# Interface swaps in a minibinder against a PTS EIIA domain

## The starting interface

The starting design is a 71-residue minibinder that rests its second and third helices against a PTS EIIA type-2 domain-containing protein from Thermodesulfobacteriota. All structures and binding effects described here are computed predictions, not experimental measurements.

Target sequence: MKIRDLLLENCFFVDINVKDKWHFFKEIAECIAKEINLPAEKIEKALVERERLGTTAVGGGIAIPHSRLEGLEKIVIAVALSRQGFYFESLDKKPVHLVFVVLAPENESSLYLKTLAQLARILKQEDIKKRLINAQNIQEFKEVLAEVDREY

Starting design: MLRERFERLLRRPPITLKDVLNFFEELEEYMDERGEDVDDALEVLQEFQRELGERQRERRRREEEEERRRR

The predicted pose of the binder on its target:
């Protein structure tokens, strides 16, 4: 499994324009719903309920909203970039520029945790993180990932 | 023990990006040590998320109290 294999290519946002994290969750859920054929309200609810526990905007311009989702058949990742950044109540109080939304089936919890760990390994590399944030399209984004996205 | 690793992480406020990313990797290590029995790892993940949220809310309350004092 590689991160790039989980990407929903039709839900890759190069420069999303949203007011805040709540508007983001609504918009990203509507896009994801079309790709995985589940109700947008179910996806949005799962992401919002997770975020209410505490922010998934972990600092350095990064947010990783993540949840398990009933009825989902396989792990998926939706990516959103924002050149301007938007408010996500980040731990470091800075705007978020790169969001990885991770959704997993409830029966894939082992792979779910491994996916979060793989994202962590990638994002700890500061040069890679900066290049991902600055990607101009999904192809460029995937090329940066290919340099470090190992089988897991 | 994963909970001991978790408590050491939490003793260093503020919690940074690197701290969170390290925590995700530690969860994977813990799961691997248990032959991929994920239930405990999932519980610790949720506790970490709640603790981060509580620290953020405490900081917000403190900042709001300080703002009121200046007015």
């Amino acid at each position: 499994m590689k991160i790039r294999d989980l990407l929903l290519e039709n839900c890759f946002f190069v420069d999303i324009n949203v007011k805040d994290k709540w508007h983001f969750f609504k918009e990203i859920a509507e896009c994801i719903a079309k790709e995985i054929n589940l109700p947008a309200e179910k996806i949005e609810k799962a992401l919002v309920e997770r975020e209410r526990l505490g922010t998934t905007a972990v600092g350095g311009g990064i947010a990783i909203p993540h949840s398990r989702l009933e009825g989902l058949e396989k792990i998926v990742i939706a990516v959103a970039l924002s050149r301007q950044g938007f408010y996500f109540e980040s731990l470091d109080k800075k705007p978020v520029h790169l969001v990885f939304v991770v959704l997993a089936p409830e029966n894939e919890s082992s792979l779910y945790l491994k996916t979060l760990a793989q994202l962590a390994r990638i994002l700890k590399q500061e040069d890679i993180k900066k290049r991902l944030i600055n990607a101009q399209n999904i192809q460029e984004f995937k090329e940066v990932l290919a340099e470090v996205d190992r089988e897991y | 023990m994963l909970r001991e690793r978790f408590e050491r992480l939490l003793r260093r406020p503020p919690i940074t990006l690197k701290d969170v990313l390290n925590f995700f990797e530690e969860l994977e290590e813990y799961m691997d040590e248990r032959g991929e029995d994920v239930d405990d790892a999932l519980e610790v993940l949720q506790e970490f998320q709640r603790e981060l949220g509580e620290r953020q809310r405490e900081r917000r309350r403190r900042e709001e109290e300080e703002e009121r004092r200046r007015r």

Binder helix 2 runs from the target loop at Val58 along the target helix spanning Ser109 to Lys124, where a nonpolar face is bordered by positive charges. Binder helix 3 passes target Arg50 and His66 and reaches the target loop from Glu89 to Lys93.

Each design is built on and compared with the template, the best design so far. All swaps are in the binder, and target residues are labelled as such.

## Helix 3 and the edges of helix 2

Design 1 is Leu42→Val + Gln49→Glu + Arg59→Leu. In the template, Leu42 lies against target Ser109, Tyr112 and Leu113, Gln49 hydrogen-bonds to target Arg50 and His66, and Arg59 bonds to the backbone of target Leu91. Predicted binding is essentially unchanged, and the template stays. Glu49 adds a salt bridge to target Arg50, while Val42 only grazes the surface and Leu59 has no lasting contact, so gains and losses may cancel.

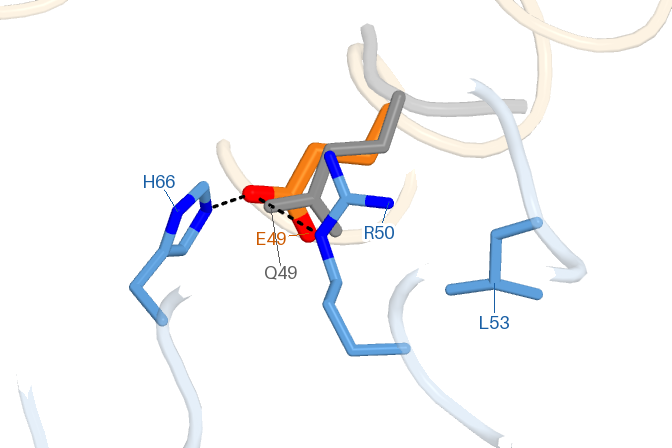
Gln49→Glu beside target Arg50, Leu53 and His66, with the old side chain gray, the new one orange and target residues blue. Throughout, dashed lines are the polar contacts of just the one model drawn; the text goes by what most predictions agree on, which may be fewer bonds.

Design 2, Ile15→Gly + Asn22→Met, changes a loop residue that brushes target Leu91 and a hydrogen-bond partner of target Lys124. The modelled interface deteriorates. Neither new residue holds a contact, and the missing bond or a more flexible loop could be responsible.

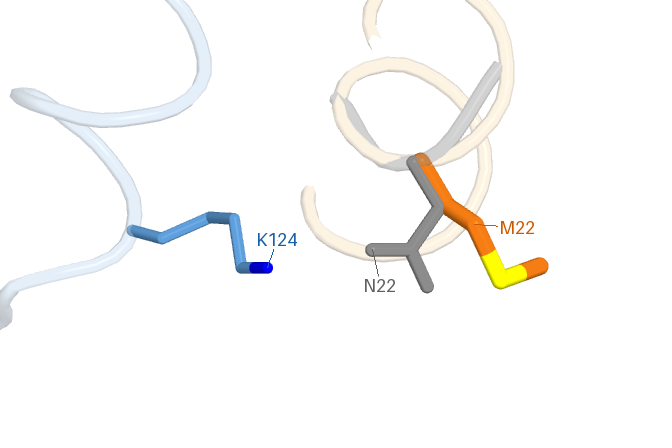
Asn22→Met beside target Lys124.

Design 3 is Val38→Leu + Gln49→Met. Val38 rests on target Ser109 and Ser110, and Gln49 links target Arg50 and His66. Predicted affinity is much lower. Leu38 still meets both serines, but Met49 cannot replace the amide's hydrogen bonds, suggesting that this polar patch needs an acceptor.

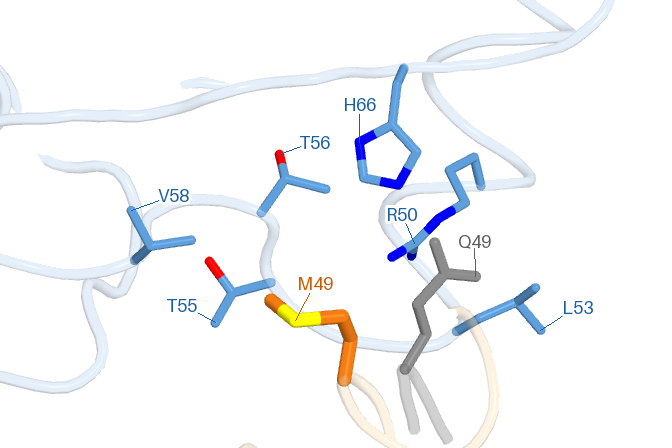
Gln49→Met among target Arg50, Thr55, Val58 and His66.

## Helix 2 on the target helix

Design 4 is Leu21→Val + Glu28→Asp. Leu21 sits against target Ala120, Leu123 and Lys124, while Glu28 touches target Lys114 and Ala117 and pairs with target Arg121. The calculation strongly disfavors the pair. Asp28 bridges target Lys114 and Arg121, but Val21 no longer reaches target Leu123, and binder Asn22, Glu25 and Glu36 lose polar contacts. The shorter side chains probably seat the helix less well.

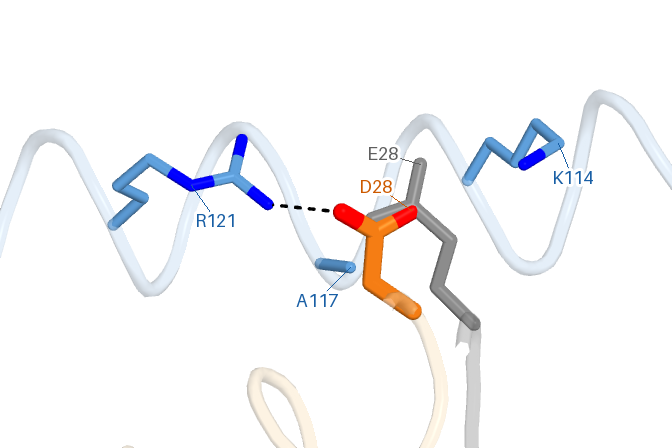
Glu28→Asp with target Lys114, Ala117 and Arg121.

Design 5, Leu21→Tyr + Arg57→His, alters the same leucine and an arginine that skims target Arg52 and Leu53. Predicted binding is greatly reduced. No reliable bound arrangement emerges, so contacts offer no explanation, although a hydroxyl may be costly in the largely nonpolar pocket around position 21.

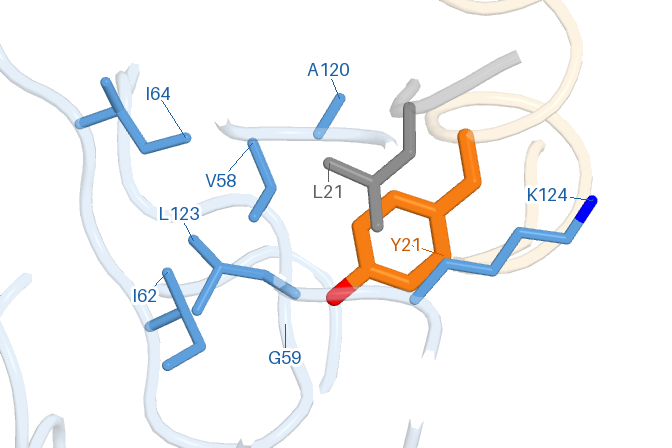
Leu21→Tyr among target Val58, Ile64, Ala120, Leu123 and Lys124.

In design 6, Phe24→Asn + Glu63→Val replaces a ring lying on target Leu116 and Ala120 and an acid paired with target Lys93. The swaps are predicted to weaken binding sharply. The binder's placement becomes uncertain, plausibly because both nonpolar coverage and a charge pair are removed.

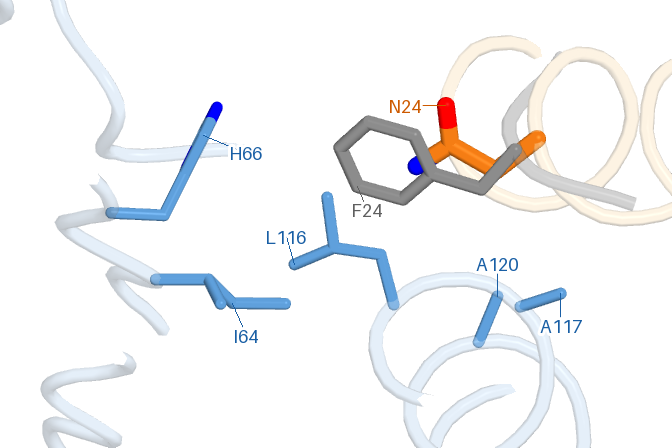
Phe24→Asn near target Ile64, His66, Leu116 and Ala120.

## The target loop from Gly54 to Gly60

Design 7 is Leu17→Val + Arg50→Met + Arg59→Gln. Leu17 covers target Val58 and Gly59 and shares a backbone hydrogen bond with that valine. Binder Arg50 touches target Leu53, and Arg59 bonds to target Leu91. Predicted affinity is about the same, leaving the template in place. Val17 and Met50 preserve the packing, while the backbone bond and the contacts of position 59 disappear, apparently at little net cost.

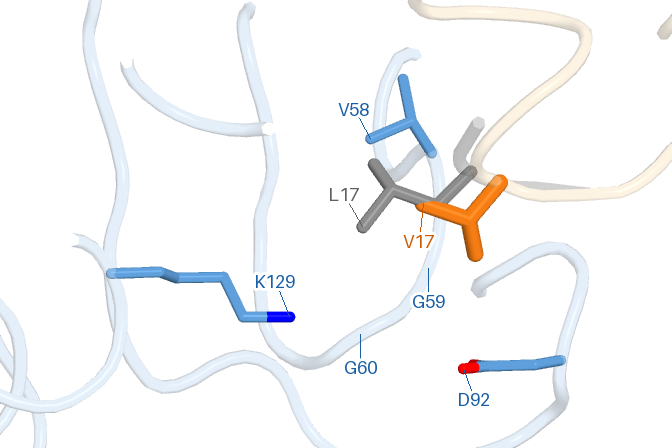
Leu17→Val beside target Val58, Gly59 and Gly60.

Design 8, Gln46→His + Gly53→Met, changes residues in only faint contact near target Leu53. The modelled interface deteriorates markedly. His46 now meets target Arg50, and Met53 lies on target Gly54 and Thr55. These added contacts do not explain the result, though bulk replacing glycine might hinder the helix's close approach.

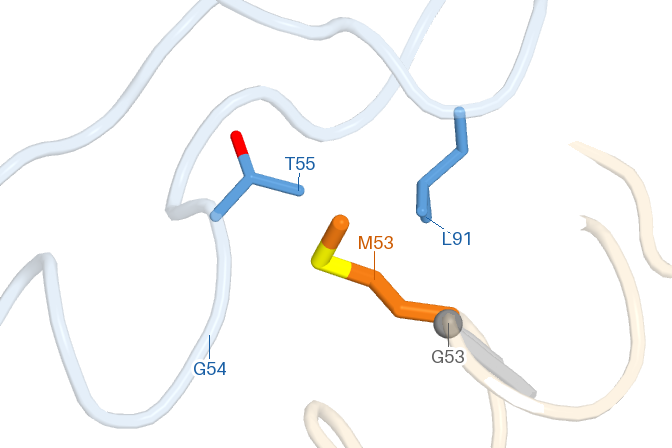
Gly53→Met near target Gly54, Thr55 and Leu91, with the old binder overlaid on the new pose.

## The charged and polar borders

Design 9 is Glu25→Ile + Gln49→Glu. Glu25 forms salt bridges with target Arg121 and Lys124, and Gln49 bonds to target Arg50 and His66. Predicted binding is improved, and this design becomes the template. Ile25 lies against target Ala120, Arg121 and Lys124, probably using the hydrocarbon stems of the basic residues. Glu49 forms a salt bridge with target Arg50 and keeps the histidine bond, while Arg57 gains a bond to the backbone of target Leu53. Glu49 also appears in design 1 without net benefit, and neither swap is tested alone.

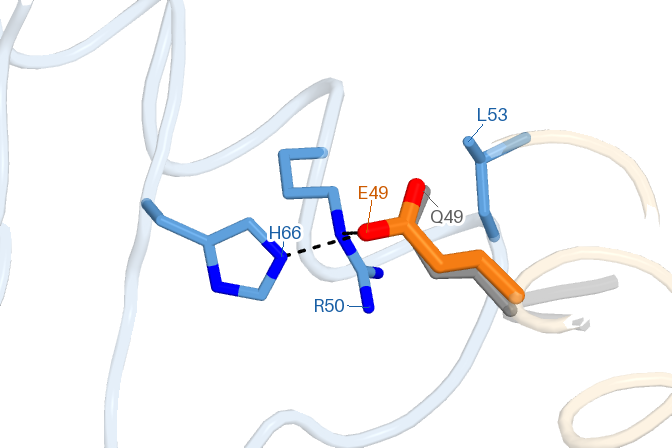
Gln49→Glu with target Arg50, Leu53 and His66.

Design 10 is Leu21→Ile + Glu49→His + Gln56→Ser. It changes the pocket leucine, the acid paired with target Arg50, and a glutamine that touches target Thr55 and Leu91 and bonds to the backbone of target Glu89. Predicted affinity is far lower. Ile21 misses target Leu123, His49 offers a hydrogen bond but no salt bridge, and Ser56 loses contact. Each may contribute.

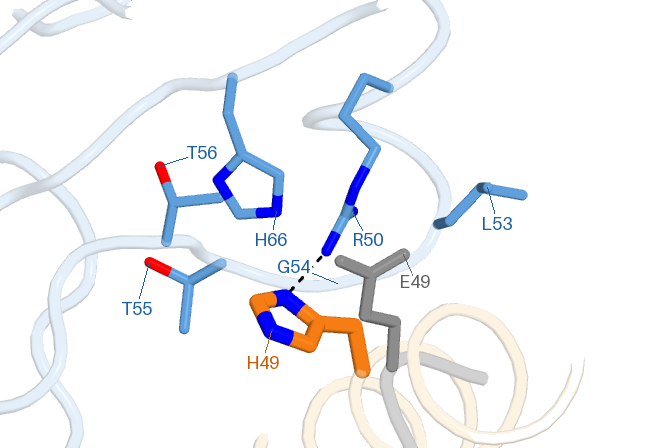
Glu49→His among target Arg50, Leu53, Thr55 and His66.

Design 11 combines Thr16→Leu + Val38→Ser + Ala41→Trp. Thr16 and Ala41 lightly touch target Val58 and Leu113, respectively, and Val38 sits on target Ser109 and Ser110. The combination is disfavored by the calculation. Ser38 adds a bond to the backbone of target Ser110, but Leu16 is disengaged and Trp41 remains peripheral. The contacts give no clear cause.

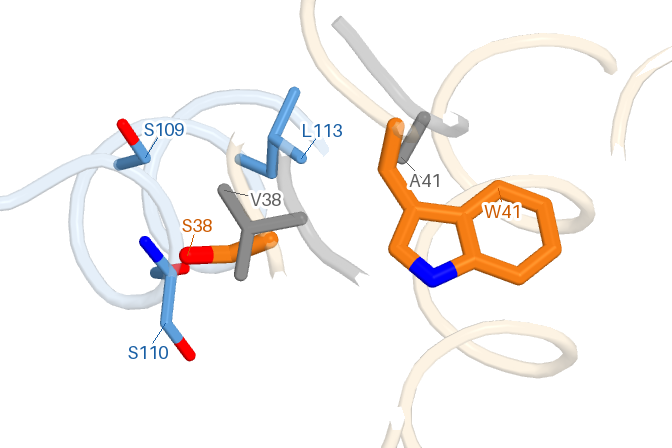
Val38→Ser + Ala41→Trp beside target Ser109, Ser110 and Leu113.

## The nonpolar surface between target Val58 and Ala120

Design 12, Phe24→Tyr + Ile25→Lys, changes the ring on target Leu116 and Ala120 and its neighbor against target Arg121 and Lys124. Predicted binding is severely reduced. Tyr24 keeps the ring's contacts, whereas Lys25 loses the packing and brings a positive charge near target Lys124. Repulsion is a likely factor, though the new hydroxyl may also matter.

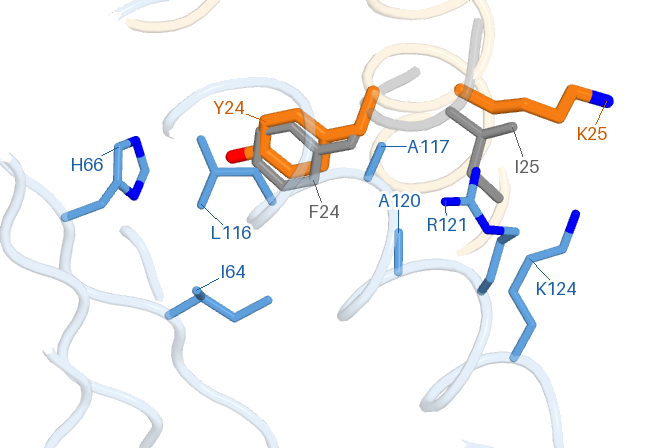
Phe24→Tyr + Ile25→Lys with target Leu116, Ala120, Arg121 and Lys124.

Design 13, Phe24→Met + Arg57→Ile, replaces that ring and the arginine bonded to target Leu53. The pair is predicted to weaken binding. Met24 reaches target Ala120 but not target Leu116, and Ile57 makes no stable contact. Thinner coverage, the lost bond or both could account for this.

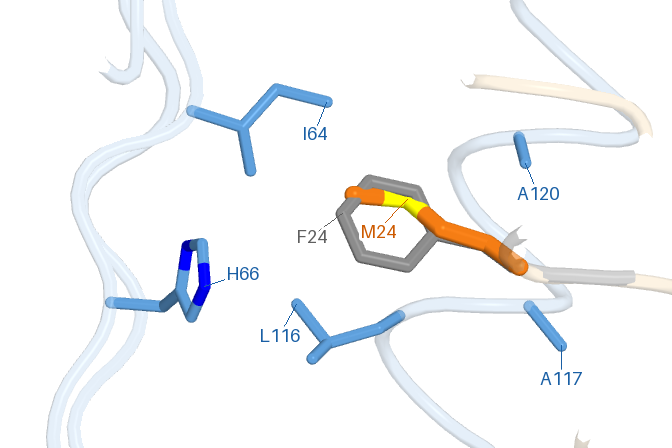
Phe24→Met near target Ile64, His66, Leu116 and Ala120.

Design 14 is Leu17→Phe + Leu21→Asp + Glu28→Lys. The old residues occupy, in order, the target Val58 loop, the pocket by target Leu123, and the space between target Lys114 and Arg121. The calculation heavily disfavors this design. No dependable pose is found, perhaps because it would put an acid in a nonpolar pocket and a lysine among positive charges.

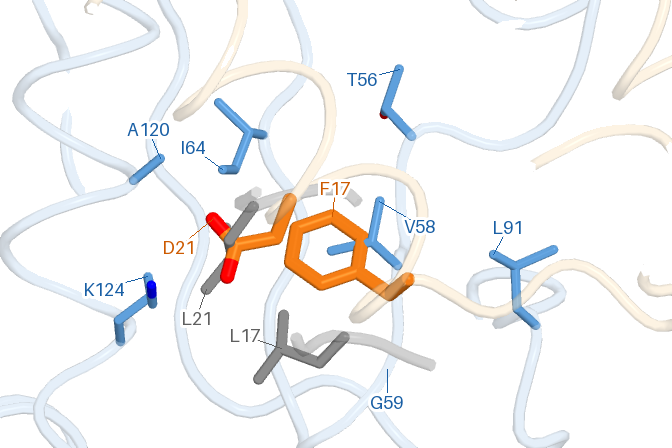
Leu17→Phe + Leu21→Asp overlaid on the earlier design's pose, near target Val58, Gly59, Ile64, Ala120 and Lys124.

Design 15 is Leu17→Met + Leu21→Phe + Gln56→His, changing the same two leucines and the glutamine bonded to target Glu89. The modelled interface improves, and all three swaps enter the template. Met17 and His56 retain the bonds to the target backbone. Phe21 keeps the leucine's partners and extends to target Val58 and Ile64. Fuller nonpolar filling of the pocket is a plausible reason, consistent with the valine, isoleucine, tyrosine and aspartate designs, but its share is not isolated.

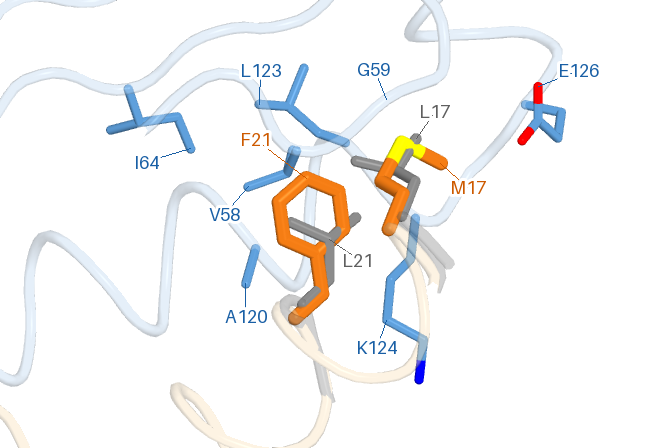
Leu17→Met + Leu21→Phe among target Val58, Gly59, Ile64, Ala120, Leu123 and Lys124.

Design 16 is Met17→Leu + Glu29→Gln. Met17 lies on target Val58 and Gly59, and Glu29 just reaches target Arg121. Predicted affinity is lower. Leu17 keeps the packing without the backbone bond, and Gln29 has no persistent contact. Leucine makes that bond in the starting design, so any preference for methionine may depend on neighbors such as Phe21. Removing an acid near a basic surface could also contribute.

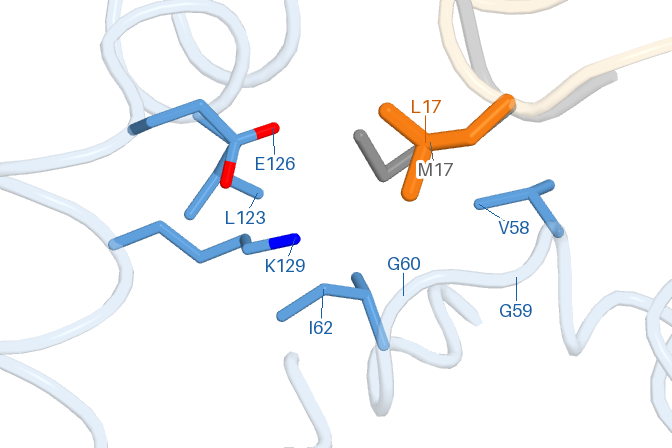
Met17→Leu beside target Val58, Gly59, Ile62 and Leu123.

## The whole interface

Design 15 is the best overall, with a confidently modelled interface and higher predicted affinity than the start. It carries Leu17→Met + Leu21→Phe + Glu25→Ile + Gln49→Glu + Gln56→His.

Final design: MLRERFERLLRRPPITMKDVFNFFIELEEYMDERGEDVDDALEVLQEFERELGERHRERRRREEEEERRRR

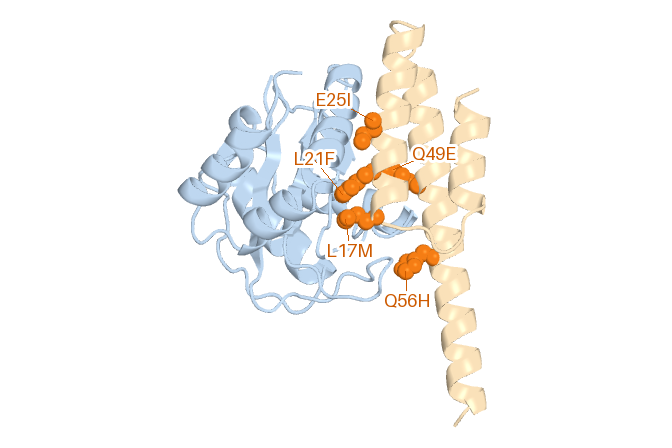
The final complex, with the target pale blue, the binder pale orange and side chains that differ from the start as orange spheres.

The predictions favor a nonpolar face on binder helix 2: methionine at 17 against the target Val58 loop, phenylalanines at 21 and 24 around target Ala120, and isoleucine at 25. Acids suit the borders, with Glu28 between target Lys114 and Arg121 and Glu49 facing target Arg50 and His66. Binder Met31, Val38 and Leu42 cover the start of the target helix, while positions 56 and 57 suit polar side chains long enough to bond to the target backbone.

Because the swaps come in groups, these preferences remain inferences. The calculation disfavors designs with beta-branched or polar residues at 21, replacements for Phe24, lysine at 25 or 28, methionine or histidine at 49, or added bulk at 41 and 53.